A nanobody against a SnoaL-like protein

An aspartate on a loop was the most distinctive residue of this site on the target, a SnoaL-like protein from Actinomycetes. The starting nanobody met it with both backbone and side chains. All structures and changes in binding described here came from computer prediction, with nothing measured in the laboratory.

Target sequence: MAVADLLEPADAVSLSAGGGRTRDTRLTPSAPGNPTPMVSIHELYRRWLDELWHGNRDVAADLVTEDFVGHWPDRDVTGPADLAAVVRETHAMFTDLSFALEVGPVVEGDLVAARWTGRGRTAQGPMRFVGHDILRVRDGRFAEYWVATRTDS

Starting nanobody: QVQLVESGGGLVQAGGSLRLSCAASESLRNFKIFGWFRQAPGPEREFVATIIAITDLTYYRNSVKGRFTISRDNAKNTVYLQMNNMKPEDTAVYYCAATKPATDLAIEEFDYWGQGTQVTVSS

Folding the sequences together gives this model.
């Protein structure tokens, strides 16, 4: 869960793409003259990392399903409200918390995997950590999450 | 009422190992952060180690990195401090501490404290 100098996509706003992004017949097209950009799984993960995990907790309901389950080492986190609370608690432990994408995201089917680094300052000094995300997508949002983290020596 | 009870202290020779335990009177899942602090003769407790409950992320005082390991066992409601390659300067009363979810989330602001266990490292 980190933001590097990734491209910063627009928040959940519509993005008018250039002429190369044409969908097959699987989706109802937008009204003429007002194209609605489609959010890729890659862009969904960037919002997860760049927005949610950098403190924009209000987007949790936009990014995860109502029945979302996140598997943290200590407990499962269920639904957007619990996820937002974990983000809030995590940010409260540091003064300069940030995350940078290191590897990925790698997308296979409905799964996303990524490796990130995190850093922040505690009362005891700077702390660095690494983690791996695996997320499952359903209906354009994340439905399940597995995270593994460790403090970087 | 939350109680934290340390055990496993005692006398150890320099270079030796000791494991402290901190038994909680309720589920460890009720807490956000666990920590170990110590106080040598003198006015101040000093930070030793913390573990963030949900992530298992740990943080150590620089002088104990690589020698001490904080861990926990939720099934036993117990937090541990494994202390290896001990030095005379590790001699202190060791305290277990914990926080619950609250608005004051500074890592050094612990709500619950044990009574302490003496650790003495002899040469």

Numbering runs sequentially along each chain, without an antibody scheme. At the start, the nanobody's CDR2 lay between that aspartate, Asp74, and the target strands bearing Phe129 and Thr149, while CDR1 touched a target helix at Glu89 and Met93. Each trial mutated the best design so far, called the reference.

Trial 1 was L105R/I107K in CDR3, where Leu105 grazed target Ala92 and Ile107 grazed target Thr122 and Ala123. Relative to the reference, the pair was predicted to bind about the same, and was not kept. The pose shifted, Arg105 brushed target Thr95, Lys107 found no steady partner, and binder Arg29 gained a hydrogen bond to the target's Asp74 backbone. Both positions seemed peripheral enough to tolerate charge.

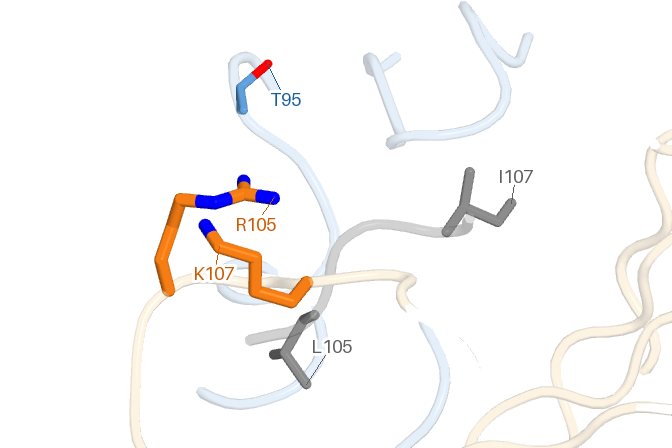
L105R/I107K near target Thr95, with the old binder overlaid on the new pose, old side chains gray, new ones orange and target residues blue. The close-ups each come from a single predicted structure, whose polar contacts are dashed; the description keeps to bonds found in a majority of the models.

Trial 2, A53G, removed a CDR2 methyl group that lightly touched target Asp74. Predicted affinity was compromised, and the mutation was dropped. No reliable pose emerged, perhaps because glycine loosened the loop.

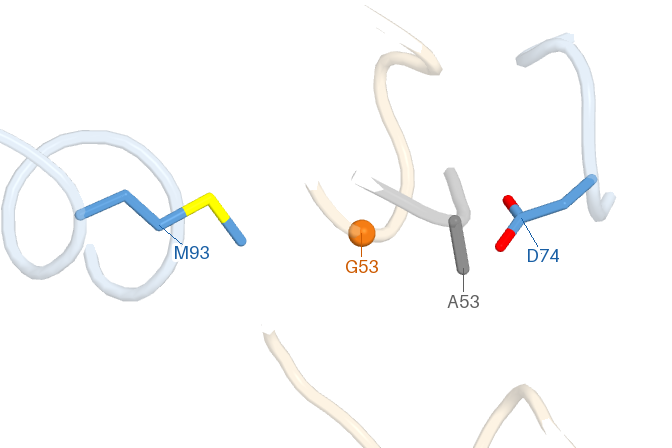
A53G with target Asp74 and Met93.

Trial 3, L105I, replaced the CDR3 leucine at the edge of target Ala92. My guess from the prediction was that binding stayed essentially unchanged, so the reference stood. Ile105 sat more snugly against Ala92, but so small a patch probably offered little.

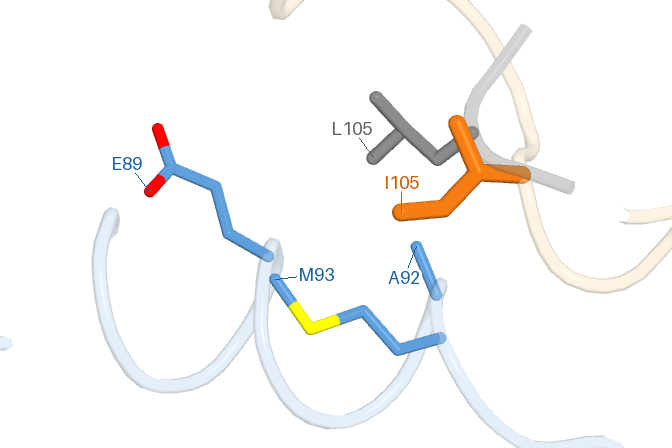
L105I with target Glu89, Ala92 and Met93.

Trial 4 was I54Y in CDR2. Ile54 rested against target Trp72, Asp74, Arg75 and Val86, and shared a backbone hydrogen bond with Asp74. The variant was predicted to bind worse than the reference and was discarded. It could not be placed with confidence, possibly because a rigid ring fitted poorly among those neighbors.

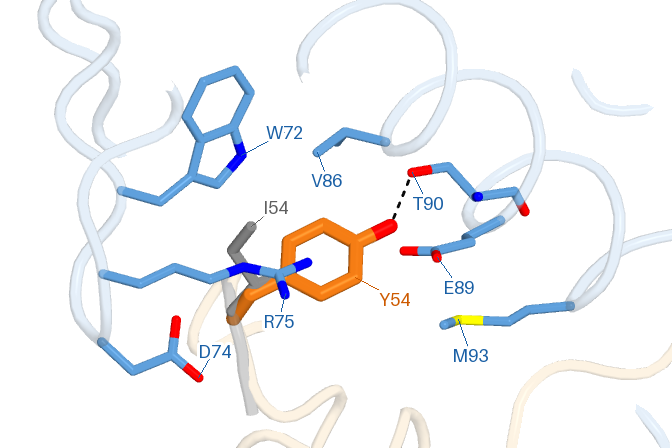
I54Y with target Trp72, Asp74, Arg75 and Val86.

Trial 5, T55I, changed the next CDR2 residue, which made a backbone hydrogen bond to target Thr149. Expected affinity fell, and threonine stayed. With no dependable pose, the contacts left the cause unexplained.

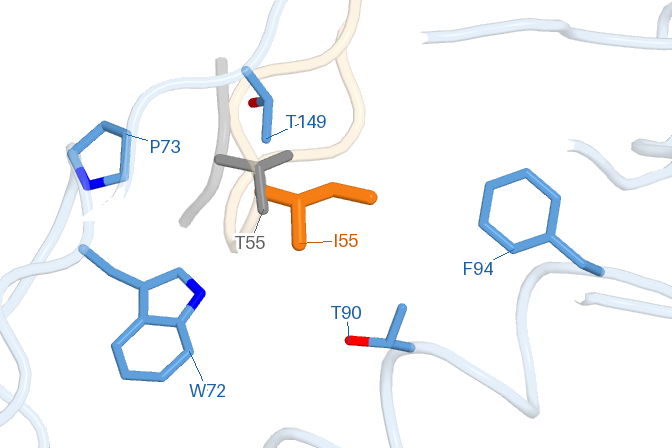
T55I with target Trp72, Thr90 and Thr149.

Trial 6 was I54M/T103S, changing the isoleucine beside target Trp72 and a CDR3 threonine that skimmed target Arg88. The prediction suggested stronger binding, and this became the reference. Met54 kept the backbone bond and the packing on target Trp72, Arg75 and Val86, though not on Asp74. Ser103 had no steady contact, and binder Lys32 stopped packing against target Glu89. Methionine's flexibility may have helped, but this trial could not separate the mutations.

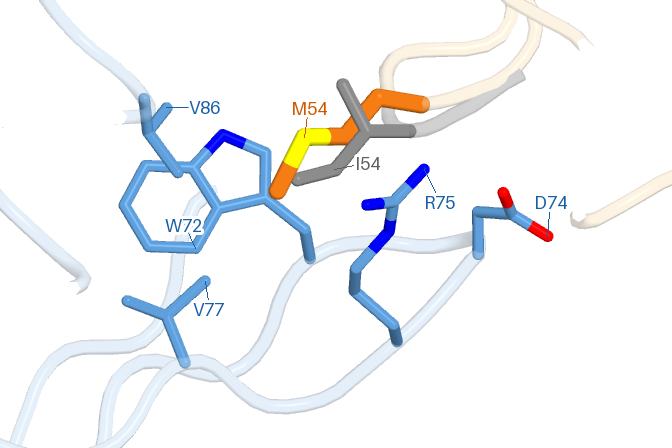
I54M with target Trp72, Asp74, Arg75 and Val86.

Trial 7 was R29D/Y59T. In CDR1, Arg29 now formed a salt bridge and a hydrogen bond with target Asp74, while Tyr59 in CDR2 lay against target Gln124, Gly125 and Met127. The pair was predicted to bind far worse than the reference and was rejected. No credible pose formed. Repulsion between aspartates, loss of the ring, or both could have been responsible.

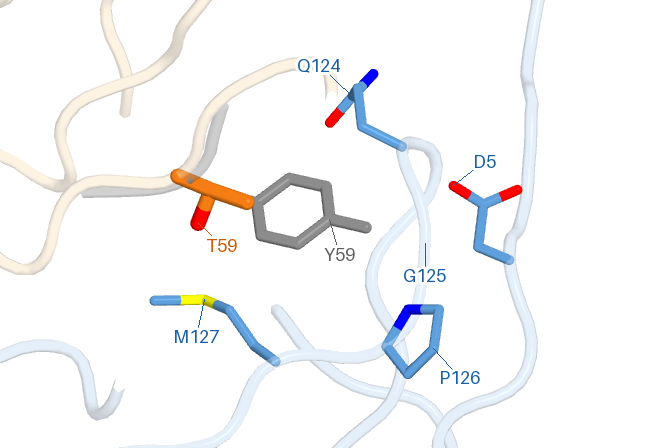
Y59T overlaid on the earlier pose, with target Gln124, Gly125, Pro126 and Met127.

Trial 8, D104N, neutralized a CDR3 aspartate that had no steady target contact. Predicted affinity improved greatly, and the mutation was carried forward. In a shifted pose, Asn104 made a backbone-to-backbone hydrogen bond with target Ala123. Binder Arg29 gained a backbone hydrogen bond to target Arg75, and binder Lys32 left target Met93 to form a salt bridge with Glu89, despite nearing the positive Arg75. Binder Ile107 lost contact with target Phe94. Removing the charge plausibly let CDR3 settle against the target at less cost in shed water.

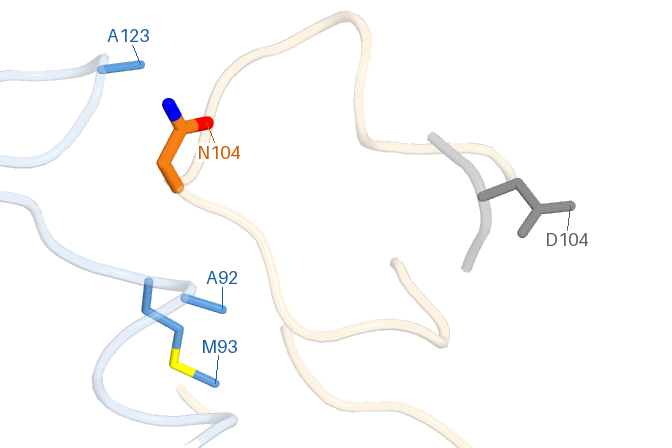
D104N with target Ala92, Met93 and Ala123, the old binder overlaid on the new pose.

Trial 9, F31V, shrank a CDR1 residue that just reached target Arg75. My reading of the model was that binding weakened, so Phe31 stayed. Val31 made no lasting contact, binder Arg29 lost its hydrogen bonds to target Asp74 and Arg75, and binder Arg72 stopped packing on Asp74. The ring may have braced CDR1.

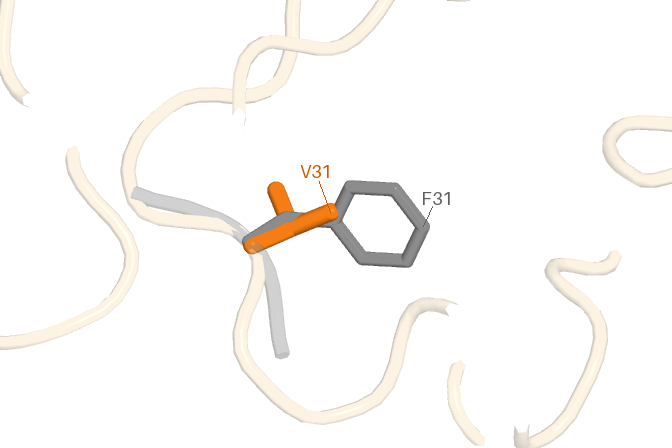
F31V, with no target residue close enough to draw.

Trial 10 was L57Y in CDR2, where the leucine lay on target Phe129, Thr149 and Arg150. Against the reference, predicted binding was far worse, and the variant was set aside. It had no trustworthy pose, suggesting that tyrosine was too large or polar for this strand surface.

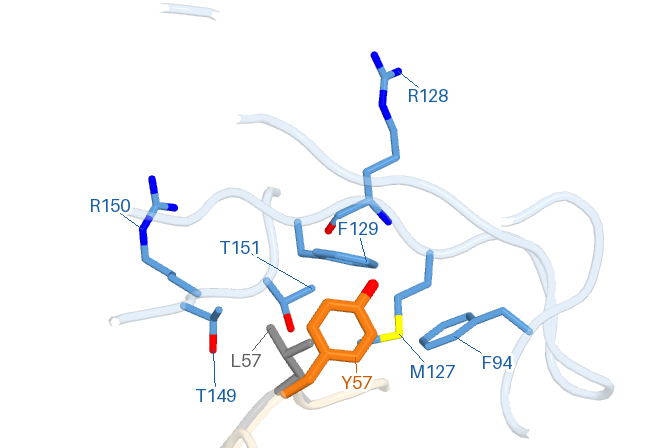
L57Y overlaid on the earlier pose, with target Phe129, Thr149 and Arg150.

Trial 11, L57R, put a positive charge on that same patch. Computed affinity was severely compromised, and leucine remained. Again no pose was convincing. Together, the two substitutions suggested a need for a compact, nonpolar side chain.

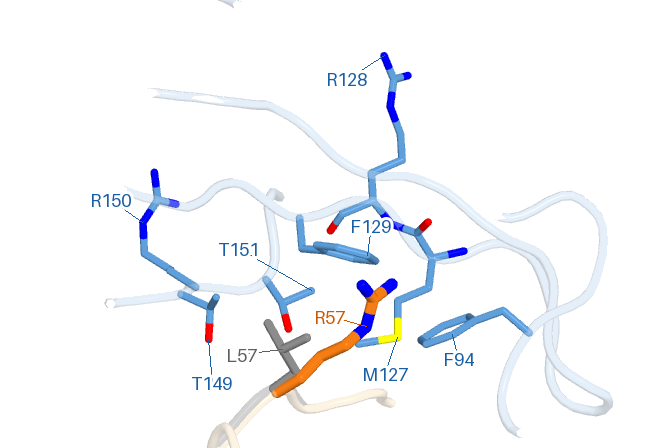
L57R overlaid on the earlier pose, with target Phe129, Thr149 and Arg150.

Trial 12, K32H/T55D, altered the lysine paired with target Glu89 and the threonine bonded to target Thr149. The prediction pointed to much weaker binding, and neither mutation was kept. The pose was unresolved. Losing the salt bridge or burying an acid could each explain this.

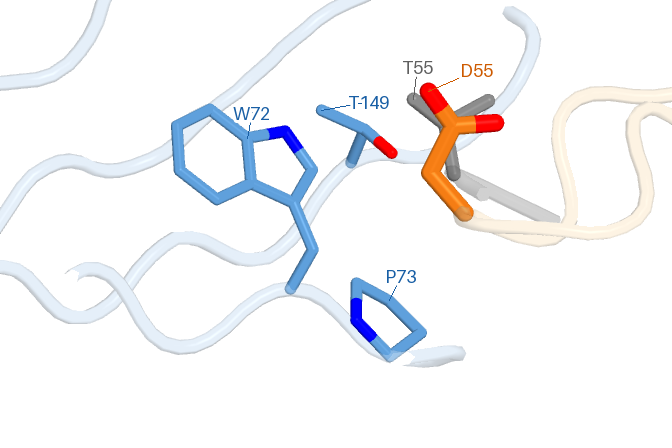
T55D overlaid on the earlier pose, with target Trp72, Pro73 and Thr149.

Trial 13, I33F, enlarged a residue resting on target Met93. It was expected to bind worse than the reference and was dropped. Phe33 still touched Met93, but the pose moved. Binder Tyr59 gained contacts with target Thr122 and binder Ile107 a backbone bond with Met93, while binder Lys32 lost its salt bridge and Arg29 its bond to target Arg75. The extra bulk probably displaced CDR1.

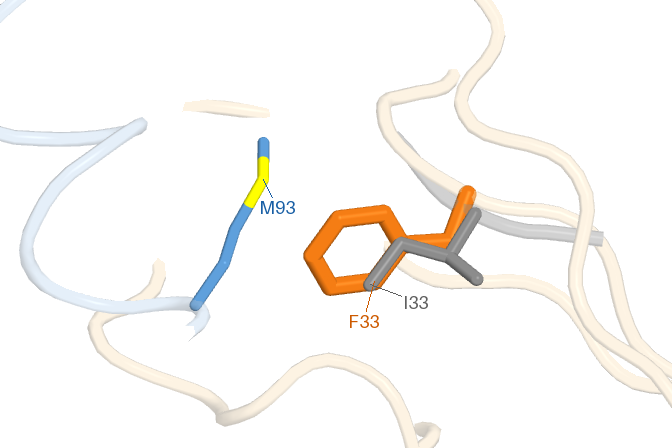
I33F with target Met93.

Trial 14, A53L, lengthened the CDR2 alanine, by now brushing target Asp74 and Arg75. Modelled affinity declined, and alanine stayed. Leu53 only grazed Asp74, while binder Arg29 lost its bond to Arg75 and binder Arg72 its packing on Asp74. With glycine also disfavored, alanine seemed to balance small size against backbone restraint.

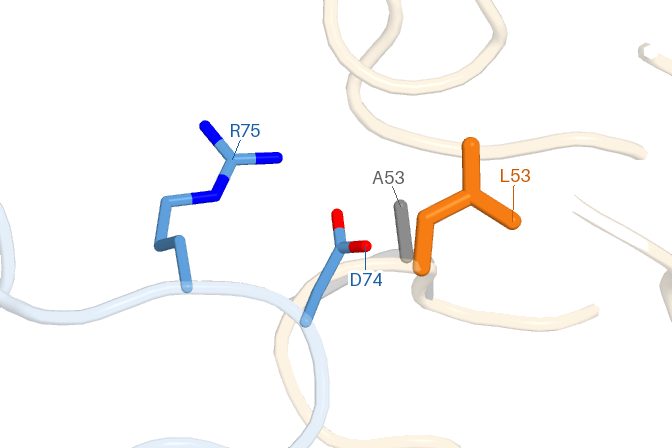
A53L with target Asp74 and Arg75.

Trial 15 was T58N/S103K. Thr58 in CDR2 made a backbone hydrogen bond to target Thr151, and Ser103 in CDR3 lightly touched target Ala92 and Met93. My guess from the calculation was that binding hardly changed, so the reference stood. Asn58 kept that bond and added another to Thr151, Lys103 remained marginal, and binder Tyr59 lost a hydrogen bond to the target's Pro126 backbone. The gain and loss may have cancelled.

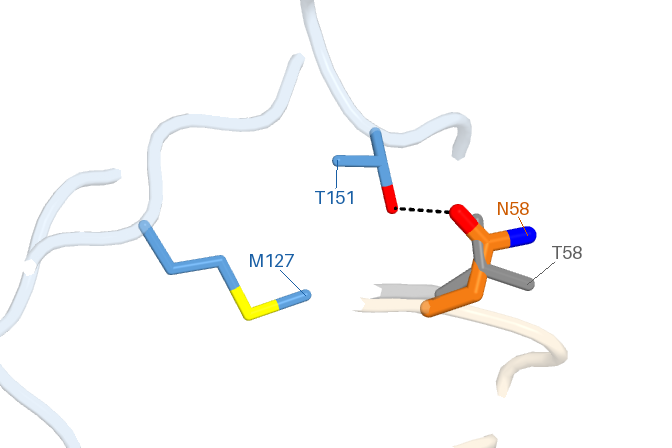
T58N with target Met127 and Thr151.

Trial 16, T55W, put an indole ring at the CDR2 position bonded to target Thr149. It was predicted to bind better than the reference, which it replaced. Trp55 kept the backbone bond, packed against target Trp53, Trp72, Thr90, Trp116 and Thr149, and hydrogen-bonded to Thr90. Binder Asp56 also came to rest on target Pro73. The indole apparently filled an aromatic pocket, offering reach and a hydrogen-bond donor that isoleucine and aspartate lacked.

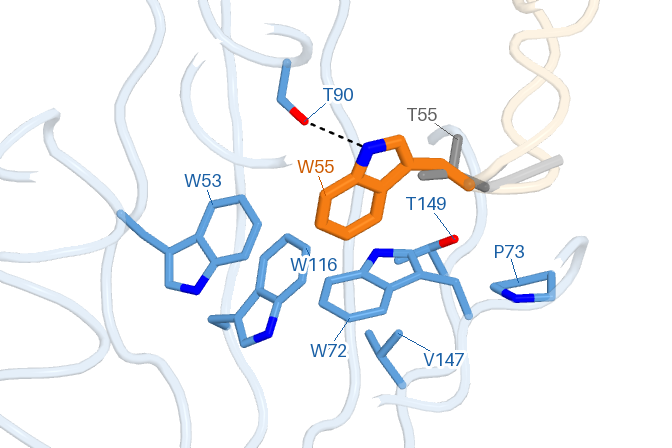
T55W with target Trp53, Trp72, Thr90, Trp116 and Thr149.

Trial 17, M54I, restored isoleucine where methionine touched target Trp72, Arg75 and Val86. Predicted affinity dropped, so Met54 stayed. Ile54 kept those partners and the backbone bond to target Asp74, but binder Lys32 and Ala102 lost target Glu89, while Lys32 and binder Ile107 gained contacts around target Met93. Methionine thus mattered on its own in this background, perhaps because an unbranched chain let the surrounding loops sit better.

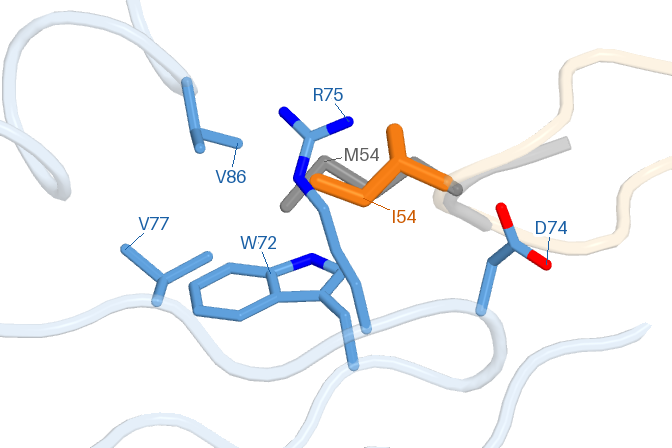
M54I with target Trp72, Asp74, Arg75 and Val86.

The best design overall came from trial 16 and carried I54M/T55W/T103S/D104N. It had a confidently modelled interface and was predicted to bind far better than the starting nanobody.

Final nanobody: QVQLVESGGGLVQAGGSLRLSCAASESLRNFKIFGWFRQAPGPEREFVATIIAMWDLTYYRNSVKGRFTISRDNAKNTVYLQMNNMKPEDTAVYYCAATKPASNLAIEEFDYWGQGTQVTVSS

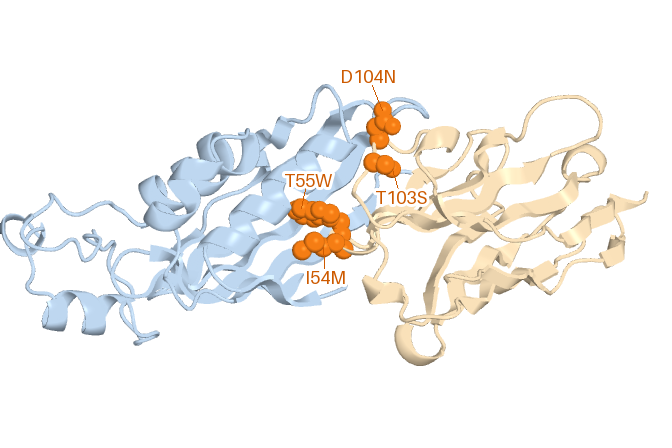
The final complex, with the target pale blue, the binder pale orange and side chains that differ from the start as orange spheres.

Against this target, the predictions favored an interface centered on the binder's CDR2. They preferred alanine at 53, flexible methionine at 54 beside target Trp72, tryptophan at 55 in the aromatic pocket, and leucine at 57 on target Phe129. In CDR3, they favored neutral asparagine over aspartate at 104. Binder Arg29 near target Asp74, Lys32 at target Glu89 and Tyr59 at target Gln124 looked worth keeping, although each was changed only alongside another mutation. Binder positions 58, 103, 105 and 107 appeared tolerant of the substitutions tried. The predictions argued against glycine or leucine at 53, aromatic bulk at 33 or 54, isoleucine at 55, larger polar residues at 57, and trimming the ring of Phe31.